User: Here are the two sequences.
Target, a Dps family protein from bacteria: METVKKMNSYLADLAVMNVKLHNLHWNVVGKQFVSIHKFTEELYEDLFEKYDAVAEELKMLGEIPASTMVEYLKITDVKEESPRAFTVEEVLDHLVSDLNILKTKALHIRKSASEEDSFAVANMMEDHSSEYNKNLWFLKAMLAA
Starting binder, a 78-residue minibinder: SREEAELRALFRALRRSKIRNLRRQIARLAAELRAAEDGGSGPGGNPEYLFFARLRLRKLERMLVIELLKAWADDADD
Where does the binder sit?

Expert: On a mostly helical face of the target. One end is greasy, with Phe39, Trp137, Phe138, Ala141 and Met142. The rest is rich in acids: Glu42, Glu45, Asp46, Glu49, Asp52, Glu56, Glu57, Asp127 and Glu131, with Lys38, Lys59 and Lys134 among them. Binder helix 1 lays Leu7, Leu10, Phe11 and Leu14 on the greasy end, while Lys18, Arg24 and Arg28 meet acids. Helix 2 adds Lys59 and Lys70, also facing acids, and Tyr49 against Met60. The structures and the effects on binding all come from computation; none has been measured.

User: Step 1 puts histidine in place of Tyr49, the helix 2 residue resting on target Met60. What happens?

Expert: The score is level with the working design, which stays unchanged. His49 still rests on Met60, and binder Lys18 now also lies along target Asp46. Probably one aromatic ring stands in for the other here.

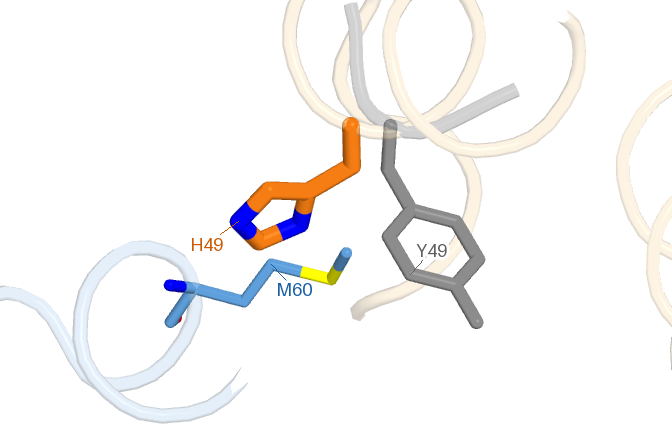
Histidine in place of Tyr49, with the old side chain in gray, the new one in orange and target Met60 in blue. Only one of the repeated predictions is pictured each time, with dashes for its possible hydrogen bonds; the text goes by what most predictions agree on, which may be fewer bonds.

User: Step 2 is alanine in place of Arg56, on helix 2. The arginine has only a slight contact with target Ala53. Does the edit matter?

Expert: It is expected to hurt, so Arg56 stays. Ala56 only grazes target Met60. Elsewhere, Lys18 loses its salt bridge with target Asp46, Leu10 leaves Ala141 and Ala13 leaves Trp137, though Lys59 gains a salt bridge with Glu56. A likely factor is the loss of a positive charge near an acidic surface.

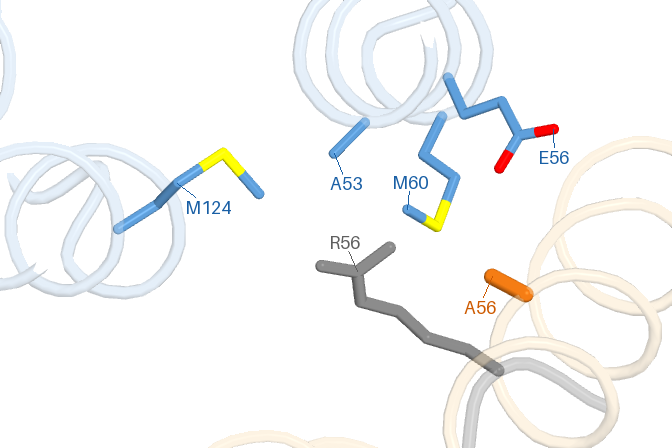
Alanine in place of Arg56, near target Ala53, Glu56, Met60 and Met124.

User: Step 3 combines three edits: threonine in place of Asn21, glutamine in place of Arg28 and tryptophan in place of Arg56. Asn21 lightly touches target Ser130 and Glu131; Arg28 lies on Asn123 and forms a salt bridge with Asp127; Arg56 grazes Ala53. How does the trio do?

Expert: It scores far below the working design and is dropped. The model gives no trustworthy placement for this variant, so its new contacts can't be read. Two positive charges vanish beside an acidic surface, which may contribute, but the three edits can't be separated.

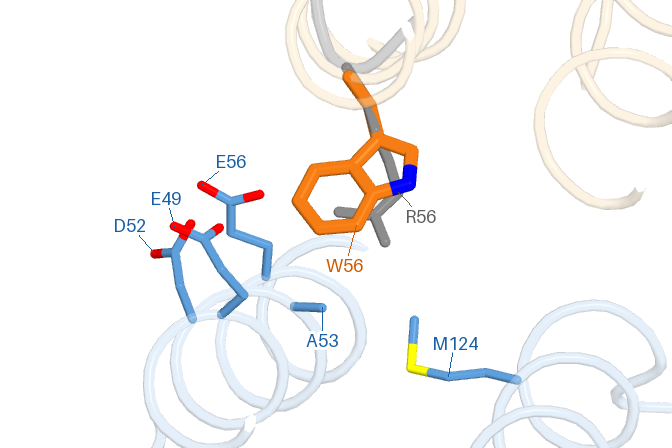
Tryptophan in place of Arg56, laid onto the earlier design's pose, with target Glu49, Asp52, Ala53, Glu56 and Met124.

User: Step 4 has phenylalanine in place of Leu10, glycine in place of Ala13 and asparagine in place of Gln25, all on helix 1. Leu10 rests on target Trp137, Phe138 and Ala141, Ala13 on Trp137, and Gln25 on Asp127. Better or worse?

Expert: Worse, by the prediction, and none of the three is kept. The binder settles differently: Phe10 meets target Phe39, Lys134 and Phe138, Gly13 touches nothing lasting, and Asn25 hydrogen-bonds to Asp127. Leu7 trades Met142 for Ser35 and Lys38, while Phe11 lets go of those same two residues. The lost contact with Trp137 may be part of the cost, though the edits came together.

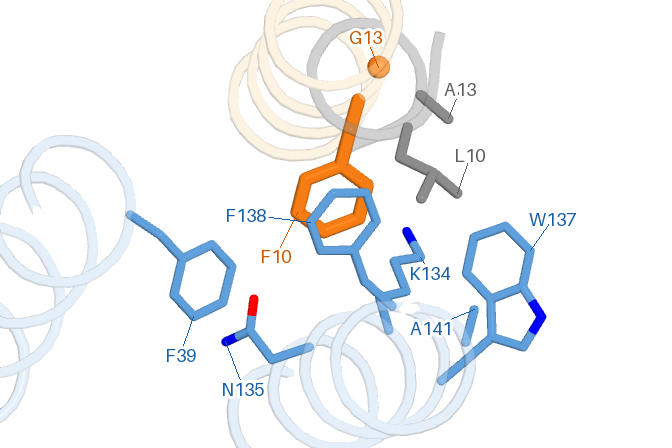
Phenylalanine in place of Leu10 and glycine in place of Ala13, with target Phe39, Lys134, Asn135, Trp137, Phe138 and Ala141.

User: Step 5 is phenylalanine in place of Leu7, near the start of helix 1. The leucine lies against target Met142. What does the larger ring do?

Expert: The modelled interface improves, and Phe7 joins the working design. It reaches target Ser35, Lys38, Phe138 and Met142. Phe11 shifts from Ser35 towards Glu42, and Arg15 no longer crowds the like-charged Lys38. The gain plausibly comes from the wider greasy surface.

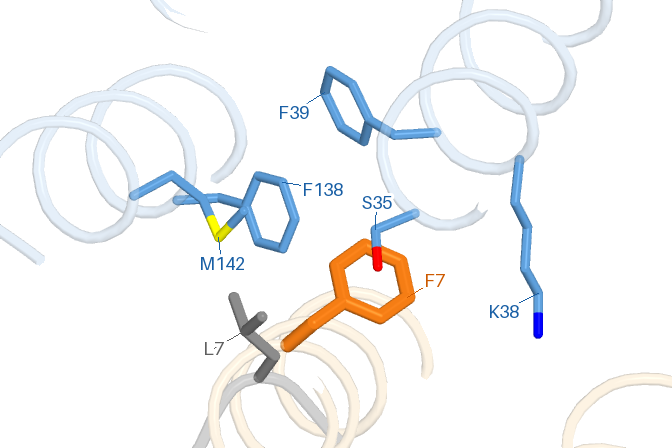
Phenylalanine in place of Leu7, with target Ser35, Lys38, Phe39, Phe138 and Met142.

User: Step 6 brings phenylalanine in place of Ser17, lysine in place of Phe52 and phenylalanine in place of Lys59. Ser17 sits on target Lys134, Phe52 on Met60, and Lys59 forms salt bridges with Glu49 and Asp52. And the result?

Expert: The modelled interface deteriorates badly, so all three are left out. Phe17 spreads over target Ser130, Glu131 and Lys134, and Lys52 still touches Met60, but Phe59 finds no stable partner. Losing the charge pairing at position 59 is a plausible cause, not an isolated one.

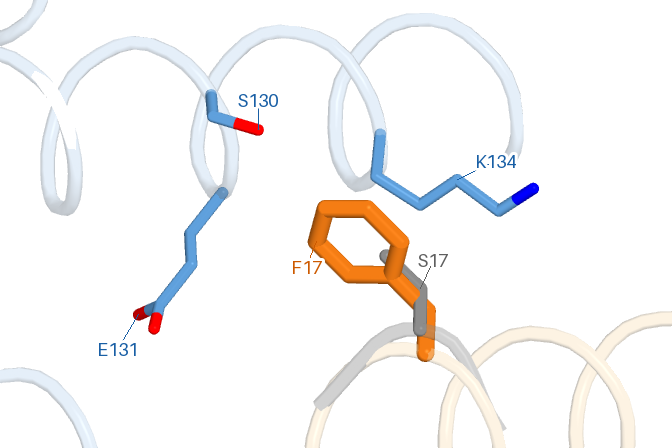
Phenylalanine in place of Ser17, with target Ser130, Glu131 and Lys134.

User: Step 7 is methionine in place of Phe11, which lies on target Lys38, Glu42 and Phe138. Can a flexible side chain do the job?

Expert: Not as well, by the prediction: the variant scores below the working design, and Phe11 remains. Met11 keeps Glu42 and Phe138 but loses Lys38, and binder Asp74 loses its salt bridge with Lys38 too. Methionine probably covers less of this surface than the aromatic ring.

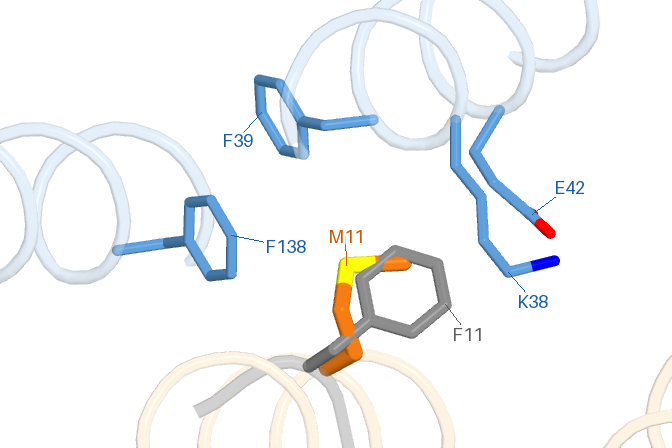
Methionine in place of Phe11, with target Lys38, Phe39, Glu42 and Phe138.

User: Step 8 is methionine in place of Lys18, which forms a salt bridge with target Glu42. What follows?

Expert: This edit is expected to hurt, and Lys18 stays. Met18 has no lasting contact with the target, and Arg15 again sits near the like-charged Lys38. Methionine has no charge to offer Glu42, the likeliest reason.

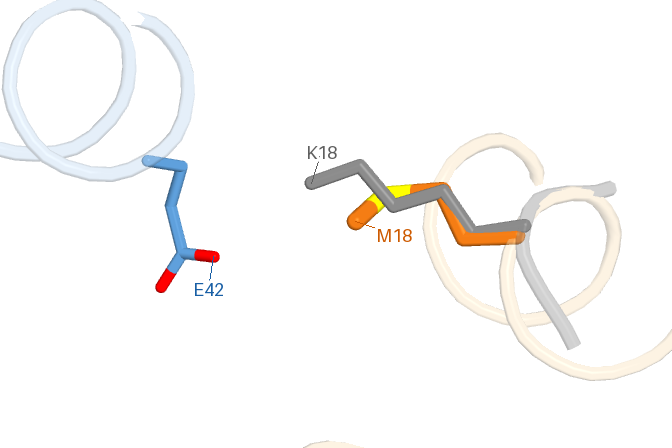
Methionine in place of Lys18, with target Glu42.

User: Step 9 puts serine in place of Asn21, methionine in place of Leu29 and arginine in place of Glu32, all on helix 1. Asn21 only brushes target Glu131; the other two have no lasting contact. Where does this land?

Expert: Far above the working design, so all three edits are carried forward with Phe7. Ser21 hydrogen-bonds to target Glu131, Met29 lightly meets Met60, and Arg32 forms a salt bridge with Glu57 and lies on Ala120. Lys18 gains Glu131 as a partner, while Arg24 loses Asp127 and Lys59 loses Glu49. Swapping a negative for a positive charge beside Glu57 probably helps, but the trio's shares are unknown.

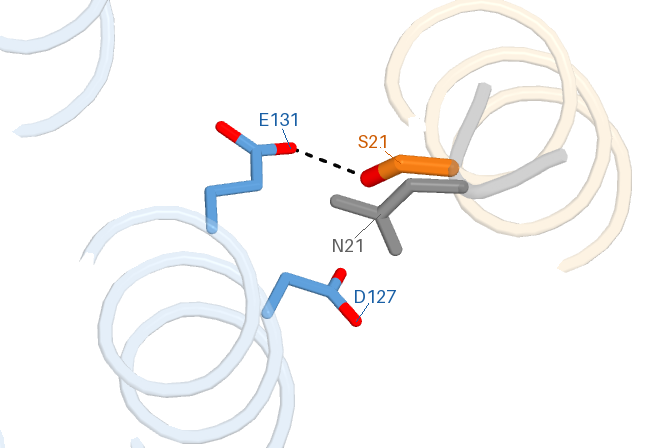
Serine in place of Asn21, with target Asp127 and Glu131.

User: Step 10 has lysine in place of Arg28, valine in place of Arg32 and phenylalanine in place of Asn46. Arg28 lies on target Asn123 and pairs with Asp127; Arg32 pairs with Glu57 and lies on Ala120; Asn46, in the loop between the helices, hydrogen-bonds to the backbone of Lys59 and Met60. Does the set hold up?

Expert: No, it scores far below the working design, which keeps its own residues. Lys28 still pairs with Asp127 and hydrogen-bonds to Asn123, but Val32 and Phe46 hold nothing. Binder Glu48 also loses its salt bridge with target Lys59, and Phe52 leaves Glu56 and Lys59. The loss of polar partners at 32 and 46 may weigh most, though the set doesn't prove it.

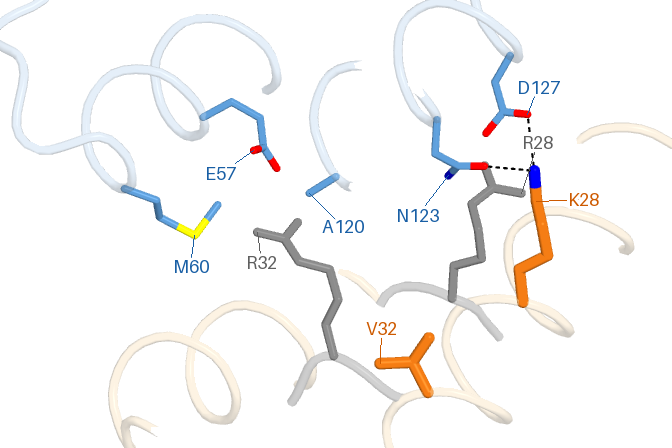
Lysine in place of Arg28 and valine in place of Arg32, with target Glu57, Met60, Ala120, Asn123 and Asp127.

User: Step 11 is tryptophan in place of Leu10, which rests on target Trp137, Phe138 and Ala141. Is bigger better here?

Expert: The prediction says worse, and Leu10 stays. Trp10 touches Lys134, Trp137 and Phe138 but gives up Ala141. Around it, Ala13 loses Trp137 and Leu14 loses Phe39 and Phe138, although Ser17 gains a hydrogen bond to Lys134. The bulky ring may disturb its neighbours' fit.

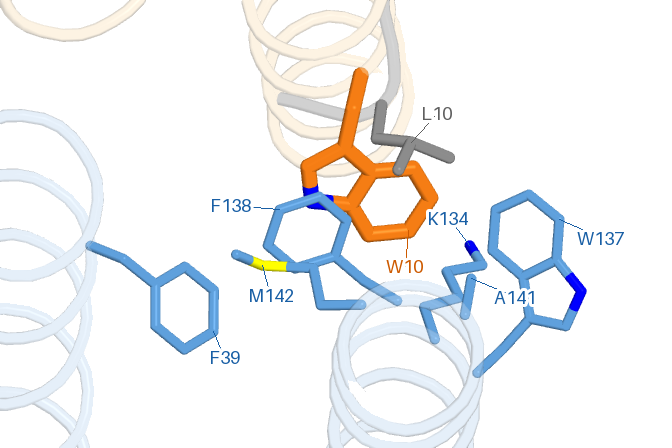
Tryptophan in place of Leu10, with target Phe39, Lys134, Trp137, Phe138, Ala141 and Met142.

User: Step 12 is arginine in place of Glu6, a helix 1 residue with no lasting target contact. Any effect?

Expert: Almost none is expected, and Glu6 stays. Arg6 does hydrogen-bond to the backbone of target Ala141, and Phe11 picks up Phe138. The contacts don't explain why these additions bring no clear gain.

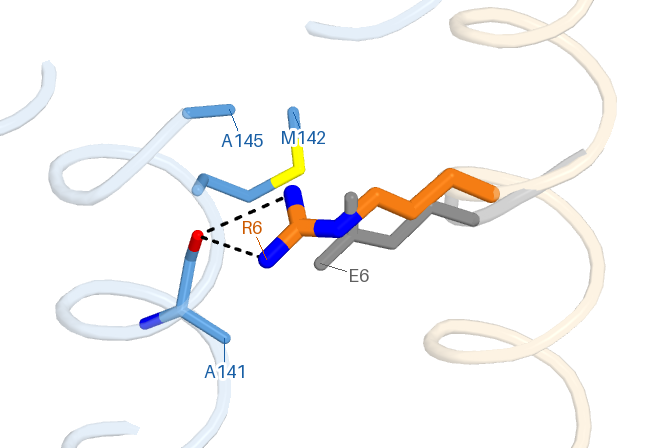
Arginine in place of Glu6, with target Ala141, Met142 and Ala145.

User: Step 13 joins tyrosine in place of Phe11, isoleucine in place of Leu14 and glutamine in place of Arg24. Phe11 lies on target Lys38 and Glu42, Leu14 on Phe39, Lys134 and Phe138, and Arg24 has no lasting contact. What is the verdict?

Expert: The trio is expected to hurt and is not adopted. Tyr11 actually touches more, adding Phe39, Phe138 and a hydrogen bond to Glu42. Ile14, however, keeps only Phe138, and Gln24 touches nothing lasting. Leu10 leaves Ala141, Ala13 leaves Trp137 and Gln25 loses its hydrogen bond to Glu131. Thinner greasy contact around position 14 could be responsible, but no single edit can be blamed.

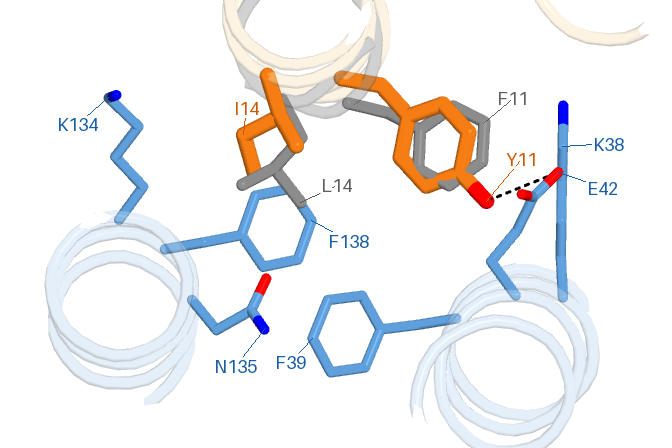
Tyrosine in place of Phe11 and isoleucine in place of Leu14, with target Lys38, Phe39, Glu42, Lys134, Asn135 and Phe138.

User: Step 14 is methionine in place of Phe7, which now lies on target Ser35, Phe138 and Met142. Does it hold its own?

Expert: It does, about level with the working design, so Phe7 simply stays. Met7 keeps Phe138 and Met142 but not Ser35. Phe11 swaps Glu42 for Phe138, and Asp74 loses its salt bridge with Lys38. Both side chains are large and greasy, which probably accounts for the tie.

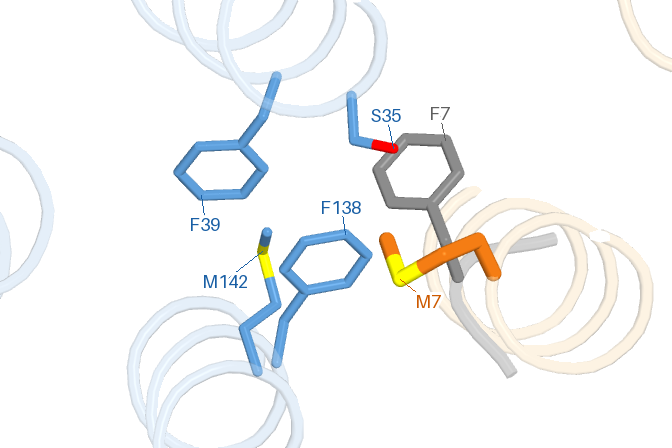
Methionine in place of Phe7, with target Ser35, Phe39, Phe138 and Met142.

User: Step 15 is glutamate in place of Asp74, the helix 2 residue paired with target Lys38. Does the longer acid change anything?

Expert: Nothing of note in the score, and Asp74 stays. Glu74 makes only a glancing contact with Lys38, while Arg15 moves away from that lysine. The negative charge is preserved, which may be why little changes.

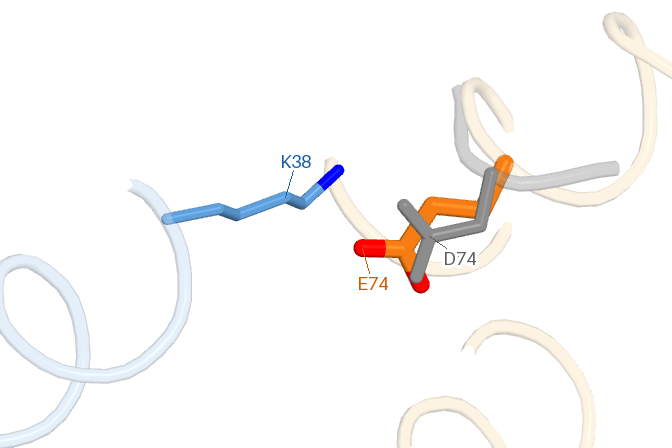
Glutamate in place of Asp74, with target Lys38.

User: Step 16 is isoleucine in place of Ser21, which hydrogen-bonds to target Glu131. Is that bond essential?

Expert: Apparently not: the two designs score about the same, and Ser21 remains. Ile21 lies against Asp127 and Glu131. Arg24 gains a salt bridge with Asp127, and Gln25 moves its hydrogen bond from Glu131 to Asp127. These new polar links may make up for the lost one.

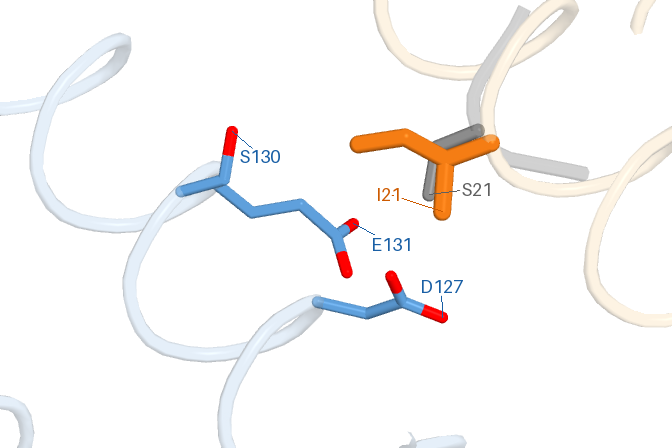
Isoleucine in place of Ser21, with target Asp127, Ser130 and Glu131.

User: Step 17 has tyrosine in place of Phe11, methionine in place of Leu55 and tryptophan in place of Arg56. Phe11 lies on target Lys38 and Glu42, and Leu55 grazes Glu56. Arg56 now forms salt bridges with Glu49, Asp52 and Glu56 and lies on Ala53. How does this compare?

Expert: It falls far below the working design, and none of it is kept. Tyr11 adds Phe138 and a hydrogen bond to Glu42, Met55 holds nothing, and Trp56 lies on Asp52 and Ala53 without any salt bridge. Asn46 also loses its hydrogen bonds to the backbone of Lys59 and Met60, and Glu48 its salt bridge with Lys59. Replacing a charged residue among three acids is the likeliest problem, though the edits came together.

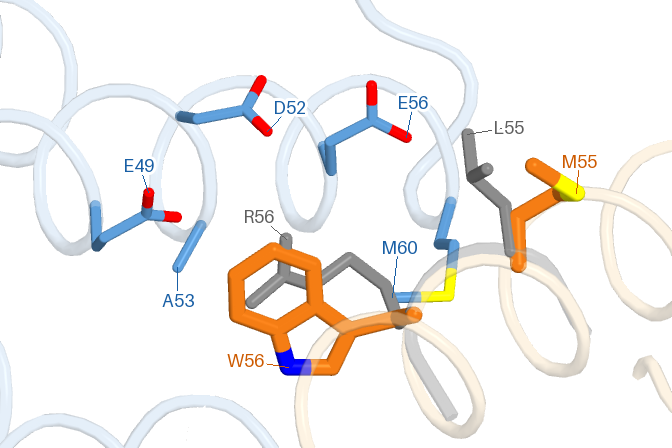
Tryptophan in place of Arg56 and methionine in place of Leu55, with target Glu49, Asp52, Ala53, Glu56 and Met60.

User: Which design stands at the end?

Expert: The one from step 9, carrying Phe7, Ser21, Met29 and Arg32. It is predicted to be far better than the start, with a confidently modelled interface.
Final binder: SREEAEFRALFRALRRSKIRSLRRQIARMAARLRAAEDGGSGPGGNPEYLFFARLRLRKLERMLVIELLKAWADDADD

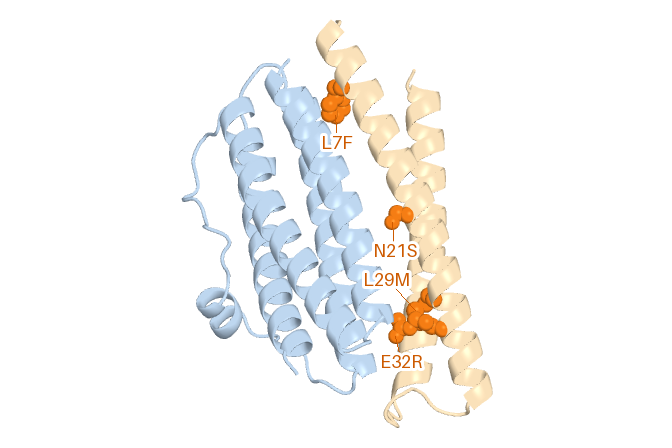
The whole final complex, with the target in pale blue, the binder in pale orange and the side chains that differ from the start as orange spheres.

User: So what does this target want from a binder?

Expert: The predictions favor greasy side chains of the right size at one end and positive charges along the acids.

At the greasy end, position 7 favors a large side chain: phenylalanine beats leucine, and methionine matches it. Position 10 favors leucine; tryptophan alone is worse, and phenylalanine fared poorly in company. Position 11 favors phenylalanine over methionine, while tyrosine appeared only in sets that lost. Leu14 and Ala13 look worth keeping, but were changed only alongside other edits.

Along the acids, Lys18 and Arg56 have the clearest support, since each single swap to an uncharged residue is expected to hurt. Arg28, Arg32 and Lys59 fit the same pattern, as does Asn46 with its hydrogen bonds to the target's backbone, but their evidence comes from combined edits.

Some positions are forgiving: 6 takes glutamate or arginine, 21 serine or isoleucine, 49 tyrosine or histidine, and 74 either acid. What to avoid is trading a positive charge beside the acids for a greasy or neutral side chain, or judging an edit by its own new contacts alone: Trp10 finds partners while its neighbours lose theirs.